Designing a minibinder against an Spx/MgsR family protein

The target is an Spx/MgsR family RNA polymerase-binding regulatory protein from Calditrichota.

Target sequence: MVNHGIFSYLDGDKTMLRLYGIPNCDTIRKTKKLLDRHGIPFQFIDVRATPLSPGKLKEISDRLGLMKLINTRGRTYRDLGIKEKSLSDDQLLDILQQNQAMIKRPLLENNNNYFIGYDEQGLLDFARLV

Starting binder sequence: QSPLMELLLQAAKGLMKEAEDQEEKQAVINNLQDAHEEIKEAGAEEDEGFVRRVIRKMRRRYRRFRRRLRRRRQ

Predicted structure:
């Protein structure tokens, strides 16, 4: 650290790793601990308090694949009966927009690149790659 | 991290230097994640031959995908 900020960041356009999820999720707690243990700074964003915009969700879906975003093992997915329906991508995206707890965790963003799902080495490599 | 996993990361960093826009950069990240999953599923984190084959596959898949992207822009 060579100034008041984090040494690995210069001023101006540098961005911080963003971690999207829900604060009471075990996977999010694990992810925070992993990042902290390796000295990787991040901003946590609670998607219930600050939902992703439709444009942002569409962008992430285009980059990762829509089905990668959806937590199909959760209660919300089952309660909505999505498996039994023949939904278009636009319909699925709209449902995901309105039920963002259904977004798979963790979702990471850095410099407009994305990573999703818990994989310890993958998470660390993503943080170091960008 | 193991030397073999570091080799994989360095290969991905090389591909990242070749990427020209965010779509190409995201494809490097996606291919690296697929490589990690393949190695983990095989239990081959310490198998140099297997890891090196996965690295070659990752490079080939990414560059093929990148050629498709660049063709669409032209």

Every structure and binding outcome here comes from prediction, and none has been measured.

Round 1. Can you tell me if swapping the binder's Lys25 to Arg compromises binding?

Result: No, predicted binding is intact. In the binder's second helix, either side chain only grazes the target's Asn113, so trading one positive charge for another seems to matter little. The starting design remains the incumbent, the best so far, on which the next swap is made.

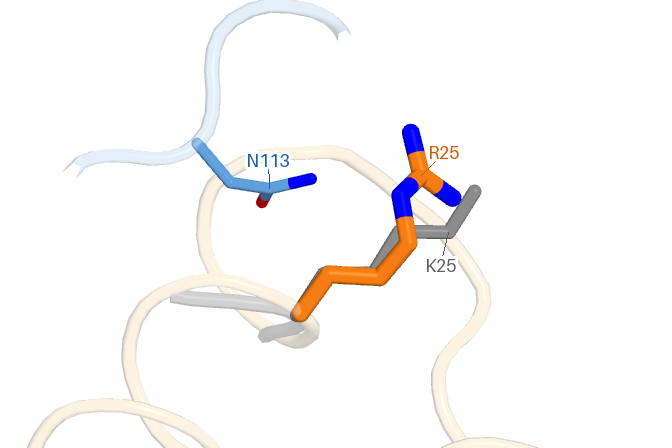
Lys25 to Arg beside the target's Asn113, with the old side chain gray, the new one orange and target residues blue. These views use one predicted model apiece and draw its polar contacts as dashes; the text follows the consensus of the predictions, so the two can differ.

Round 2. Is binding impaired by swapping the binder's His36 to Arg?

Result: Not at all; it is predicted to be enhanced. His36, in the second helix, rests against the target's Gln121 and hydrogen bonds to its Asp125. Arginine, longer and positively charged, forms salt bridges with the target's Asp119 and Asp125 while lying along Gln121 and Gly122. The binder's Lys40 also gains a salt bridge to that Asp119. The wider reach may explain the gain, and Arg36 joins the incumbent.

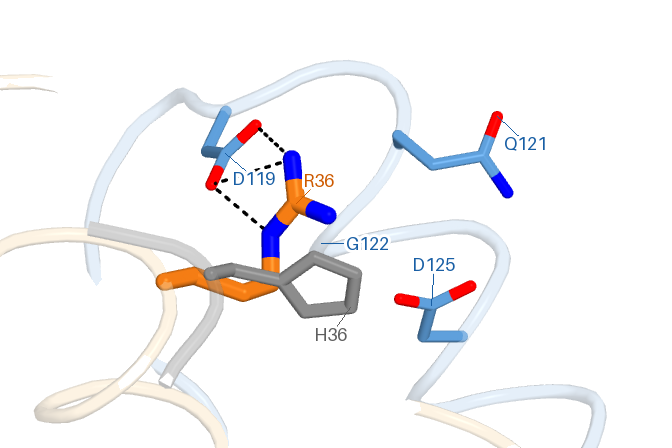
His36 to Arg, with the target's Asp119, Gln121, Gly122 and Asp125.

Round 3. Does a binder with Gln26 to Leu and Gln33 to Met bind less or more avidly than the incumbent?

Result: Far less avidly, by prediction. Both glutamines sit in the second helix and hydrogen bond to the target's backbone, Gln26 at Tyr114 and Gln33 at Ile116. Leucine and methionine side chains cannot replace those bonds, which may be why the variant has no reliably modelled placement. Neither swap can be blamed alone, and both are dropped.

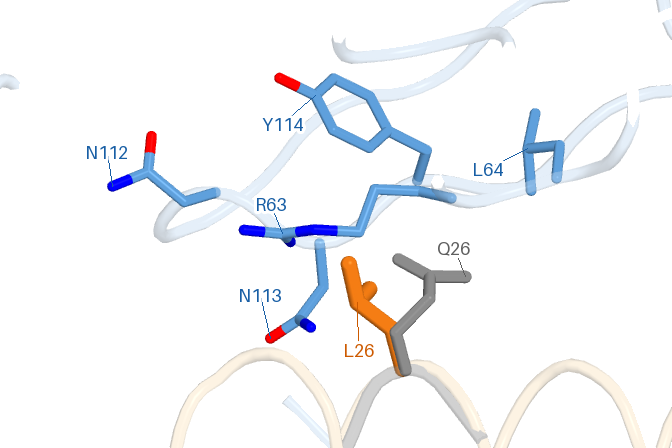
Gln26 to Leu, overlaid on the earlier design's pose, with the target's Arg63, Asn113 and Tyr114.

Round 4. Can you tell me if swapping the binder's Ile29 to Lys compromises binding?

Result: Yes, predicted binding is severely compromised. Ile29, in the second helix, nestles against the target's Asn113 and Phe126. With lysine, no trustworthy complex emerges, probably because burying a charge in this largely nonpolar spot is costly. Ile29 stays.

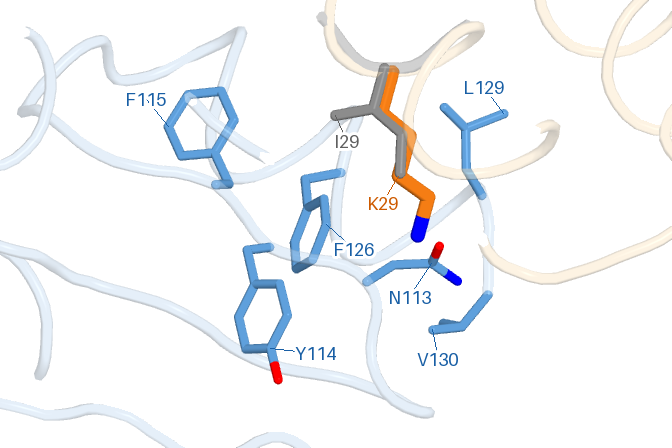
Ile29 to Lys, with the target's Asn113, Phe126, Leu129 and Val130.

Round 5. Is binding impaired by swapping the binder's Arg36 to Glu?

Result: No, it is preserved in the prediction. The salt bridges to the target's Asp119 and Asp125 give way to a negative charge near both, though glutamate still presses against Asp125. New hydrogen bonds, from binder Gln1 to target Gln121 and binder Gln33 to target Lys68, may compensate, but the contacts do not really explain the tie. Positive charge here appears dispensable. The incumbent keeps Arg36.

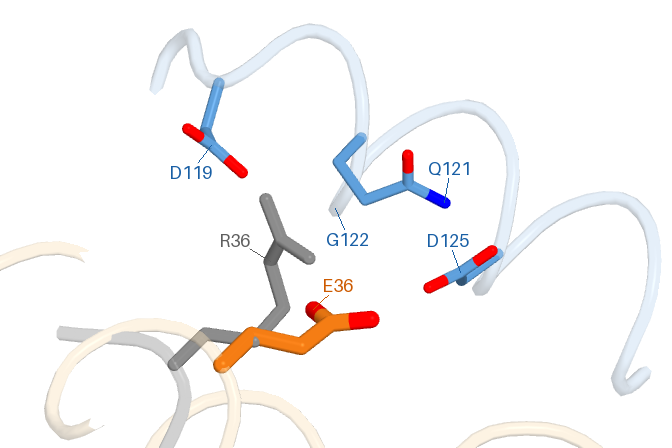
Arg36 to Glu, with the target's Asp119, Gln121, Gly122 and Asp125.

Round 6. May I ask whether a binder with Glu23 to Asp and Tyr62 to Phe binds less or more avidly than the incumbent?

Result: More avidly, as modelled. Glu23, in the second helix, has no lasting contact with the target, whereas the shorter aspartate forms a salt bridge with the target's Arg63. Position 62, in the third helix, makes no consistent contact with either ring. The salt bridge is the more visible explanation, but the swaps are not tested apart. Both are carried forward.

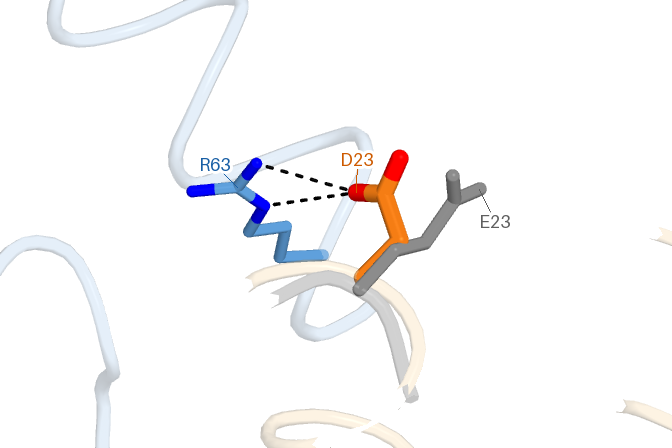
Glu23 to Asp, with the target's Arg63.

Round 7. Can you tell me if swapping the binder's Gln1 to Asn and Gln26 to Gly compromises binding?

Result: Yes, computed binding is badly compromised. In the incumbent, Gln1 touches the target's Gln121 from the opening loop, while Gln26 fits against the target's Arg63 and Tyr114 and hydrogen bonds to Asn113 and the Tyr114 backbone. The variant cannot be placed with confidence. Glycine has no side chain and tends to loosen helices, making it the likelier culprit. Neither swap is kept.

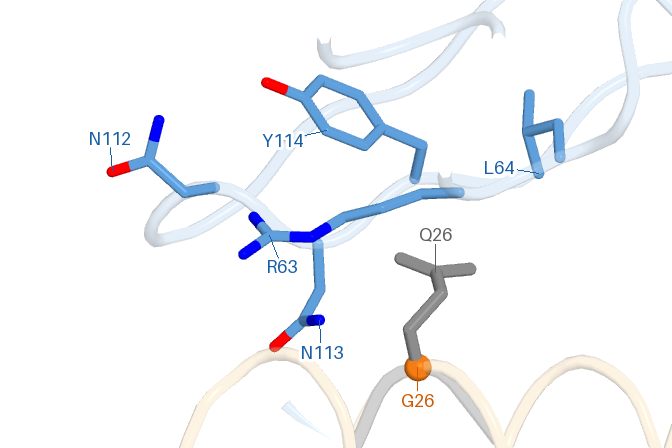
Gln26 to Gly, overlaid on the earlier design's pose, with the target's Arg63, Asn113 and Tyr114.

Round 8. Is binding impaired by swapping the binder's Gln1 to Leu and Lys40 to His?

Result: Yes, it is predicted to be impaired. Leucine keeps the contact with the target's Gln121, but histidine, shorter than lysine and mostly uncharged, loses the salt bridge from the second helix to the target's Asp119. That loss is a plausible cause, though the pairing leaves it unproven. The incumbent stands.

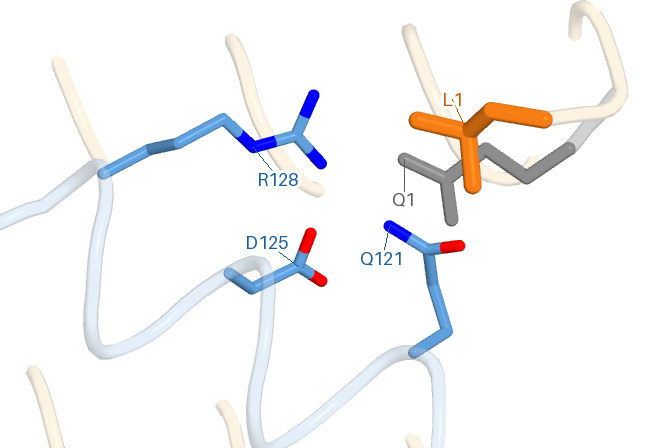
Gln1 to Leu, with the target's Gln121, Asp125 and Arg128.

Round 9. Does a binder with Leu9 to Asn and Met16 to Glu bind less or more avidly than the incumbent?

Result: Much less avidly, according to the prediction. Both positions lie in the first helix. Leu9 leans on the target's helix at Asp125, Arg128 and Leu129, while asparagine only brushes Gln121 and Asp125. Met16 skims the target's Leu129 and Val130, and glutamate brings a charge against that leucine. Together the polar replacements probably suit this greasy patch poorly, and both are discarded.

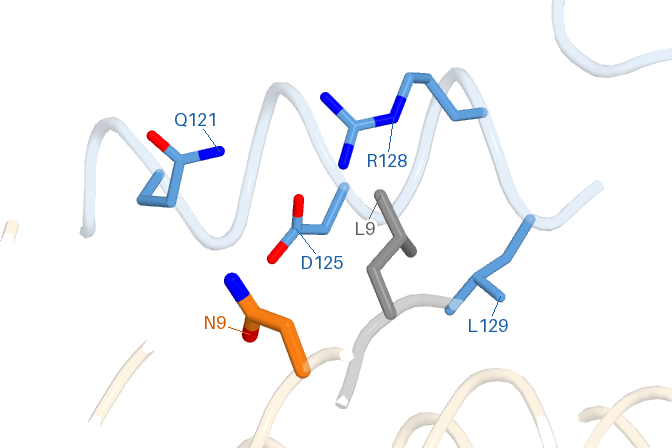
Leu9 to Asn, with the target's Gln121, Asp125, Arg128 and Leu129.

Round 10. Can you tell me if swapping the binder's Gln22 to Asn and Lys25 to Tyr compromises binding?

Result: Yes, modelled binding is compromised. Gln22, early in the second helix, hydrogen bonds to the target's Asn111 backbone and to its Asn113. Asparagine retains only the bond from its own backbone to Asn113. Tyr25, like the lysine, hardly reaches that residue. This round alone cannot divide the blame, and neither swap is adopted.

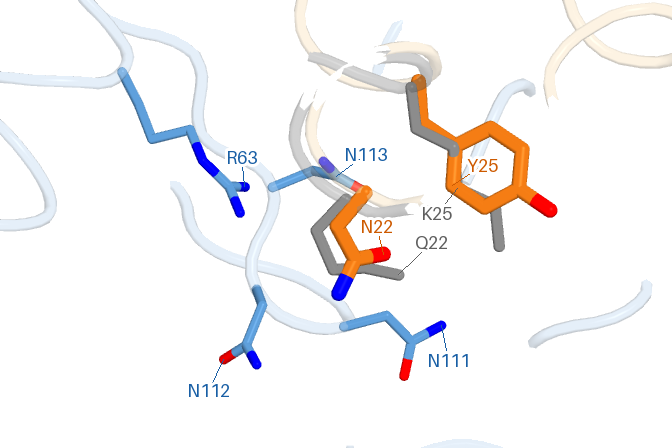
Gln22 to Asn and Lys25 to Tyr, with the target's Arg63, Asn111, Asn112 and Asn113.

Round 11. Is binding impaired by swapping the binder's Gln22 to Asn alone?

Result: No, predicted binding is preserved. Asn22 gives up the side-chain bond to the target's Asn113 but keeps its backbone bond there and still reaches the target's Asn111 backbone. The previous setback therefore seems to come from Tyr25, alone or in combination. The incumbent retains Gln22.

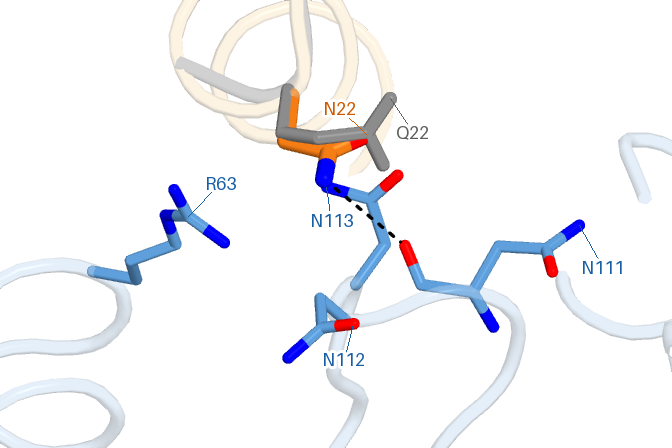
Gln22 to Asn, with the target's Arg63, Asn111, Asn112 and Asn113.

Round 12. May I ask whether a binder with Leu9 to Tyr binds less or more avidly than the incumbent?

Result: More avidly, by prediction. Tyrosine meets the same target residues as leucine, Asp125, Arg128 and Leu129, and its broad ring may cover that helical surface more fully. Nearby, the binder's Met16 settles onto the target's Leu129 as the binder's Leu32 loses that contact. Tyr9 enters the incumbent.

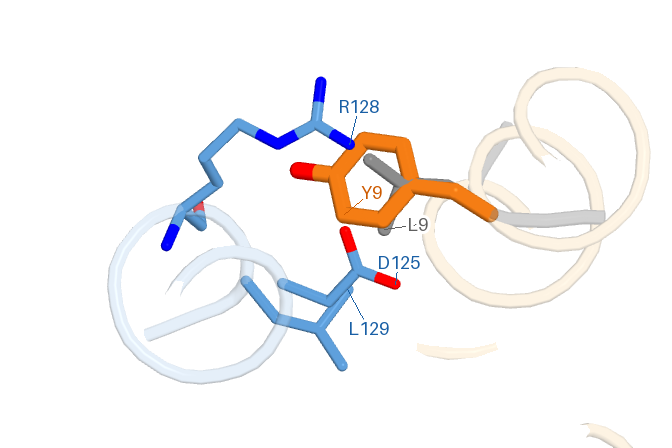
Leu9 to Tyr, with the target's Asp125, Arg128 and Leu129.

Round 13. Can you tell me if swapping the binder's Tyr9 to Met compromises binding?

Result: Yes, binding is expected to be compromised. Methionine still touches the target's Asp125, Arg128 and Leu129, but a slim, flexible chain may fit them less well than a flat ring. The salt bridge from binder Lys40 to target Asp119 also disappears. Tyr9 stays.

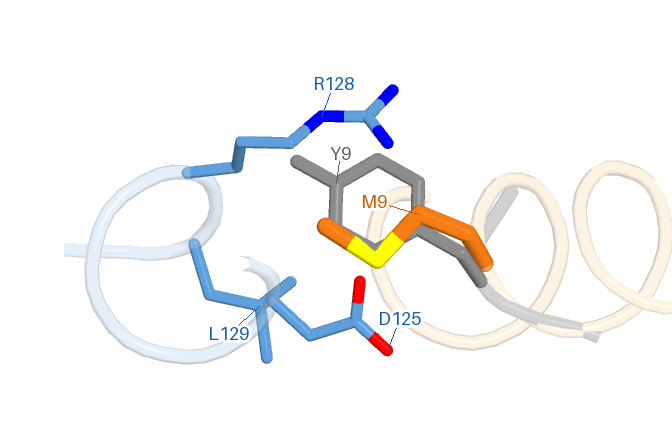
Tyr9 to Met, with the target's Asp125, Arg128 and Leu129.

Round 14. Is binding impaired by swapping the binder's Lys25 to Tyr and Gln26 to Asp?

Result: Yes, it is greatly impaired in the prediction, which yields no dependable bound arrangement. Lys25 has little contact to lose, but aspartate is shorter than Gln26 and lacks its amide, so it probably cannot reproduce the hydrogen bonds to the target's Asn113 and Tyr114. Tyr25 is already suspect and may contribute. Both swaps are dropped.

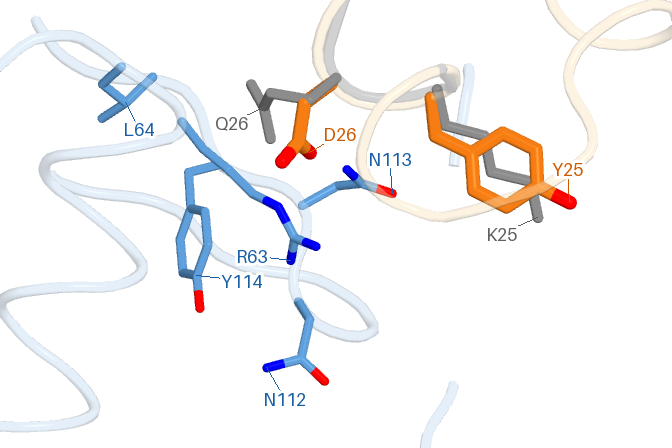
Gln26 to Asp and Lys25 to Tyr, overlaid on the earlier design's pose, with the target's Arg63, Asn113 and Tyr114.

Round 15. Does a binder with Gln1 to Asn and Ile29 to Leu bind less or more avidly than the incumbent?

Result: About equally avidly, as computed. Asn1 maintains the contact with the target's Gln121. Leu29 keeps isoleucine's contacts with the target's Asn113 and Phe126 and adds Leu129 and Val130, suggesting that this site accepts a similar hydrophobic shape. Tolerance of Asn1 also points toward Gly26 as the trouble in round 7. The incumbent is unchanged.

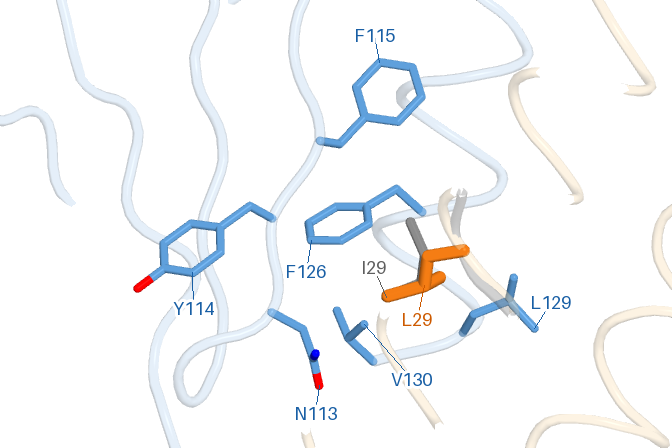
Ile29 to Leu, with the target's Asn113, Phe126, Leu129 and Val130.

Round 16. Can you tell me if swapping the binder's Ala12 to Asp compromises binding?

Result: Yes, predicted binding is compromised. Either residue at this first-helix position makes only glancing contact with the target's Leu129, so the contacts explain little. A charge may be unwelcome beside that leucine, or aspartate may weaken the binder's helix. Ala12 stays.

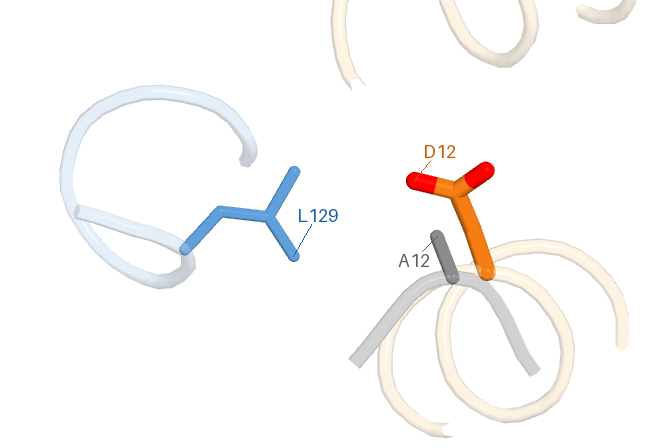
Ala12 to Asp, with the target's Leu129.

Round 17. Is binding impaired by swapping the binder's Lys13 to Arg and Asp34 to Glu?

Result: Yes, it is modelled as impaired. Lys13, in the first helix, scarcely meets the target's Leu129, while arginine forms a salt bridge with the target's Asp125. In the second helix, either acid at position 34 pairs with the target's Lys68. However, the binder's Tyr9 moves from the target's Asp125 and Arg128 to its Asp119 and Gln121, and binder Glu6 loses its salt bridge to target Arg128. The rearrangement may cost more than the new bridge earns. Neither swap is kept.

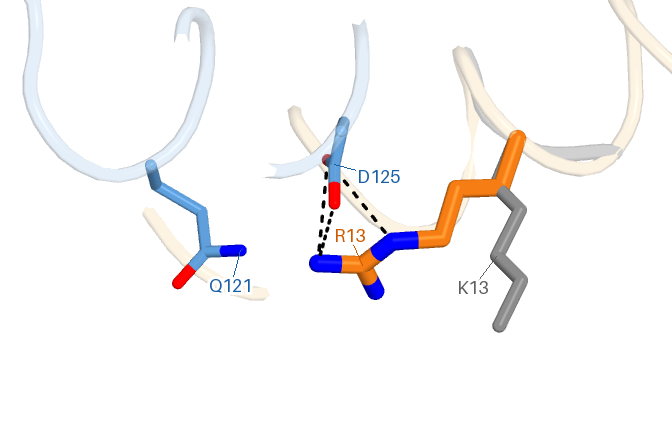
Lys13 to Arg, with the old binder overlaid on the new pose, beside the target's Gln121 and Asp125.

Round 18. May I ask whether a binder with Gln26 to Met binds less or more avidly than the incumbent?

Result: Far less avidly, by prediction. Methionine is close to glutamine in size, but it loses the hydrogen bonds to the target's Asn113 and Tyr114 and rests on the target's Phe115 as the binder shifts. Made alone, this swap is the clearest sign that the Gln26 amide helps hold the binder in place. Gln26 stays.

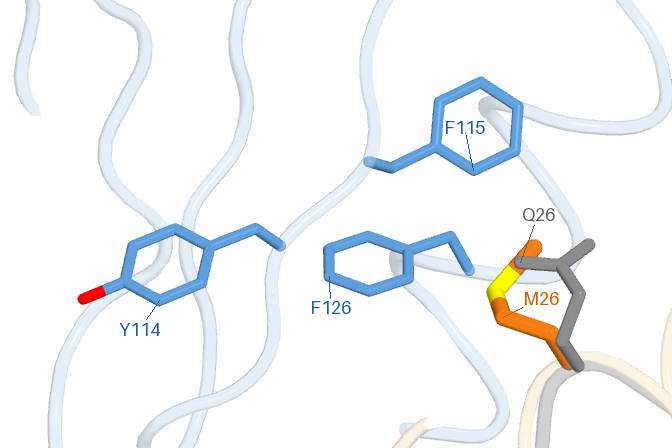
Gln26 to Met, with the old binder overlaid on the new pose, beside the target's Tyr114, Phe115 and Phe126.

The best design overall is the incumbent from round 12, carrying Leu9 to Tyr, Glu23 to Asp, His36 to Arg and Tyr62 to Phe. It is predicted to bind far better than the start, with a confidently modelled interface.

Final binder sequence: QSPLMELLYQAAKGLMKEAEDQDEKQAVINNLQDAREEIKEAGAEEDEGFVRRVIRKMRRRFRRFRRRLRRRRQ

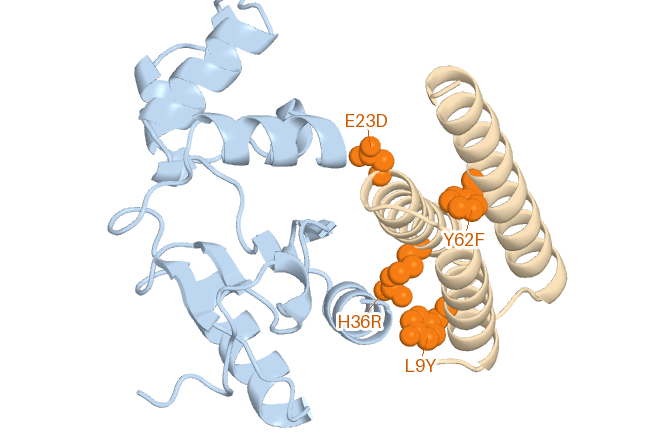
The whole final complex, with the target pale blue, the binder pale orange and side chains that differ from the start as orange spheres.

What does this target want from a binder? The predictions favor a helix that offers amides to the target's backbone, above all Gln26 at the target's Tyr114, supported by the binder's Gln22, Asn30 and Gln33. They also favor hydrophobic cover for the target's last helix: isoleucine or leucine at binder position 29 against Phe126, and tyrosine over leucine or methionine at position 9 against Asp125, Arg128 and Leu129.

Around these, the favored design pairs the binder's Glu6, Asp23, Asp34 and Lys40 with the target's Arg128, Arg63, Lys68 and Asp119, respectively, though none of these pairs is tested alone. At binder position 36, arginine is preferred to histidine, yet glutamate does about as well as arginine.

The predictions argue against replacing the binder's Gln26, or placing lysine at position 29 or aspartate at 12. On evidence from paired swaps, they also discourage making positions 9 and 16 both polar, putting tyrosine at 25, and adding a salt bridge at the expense of Tyr9's fit.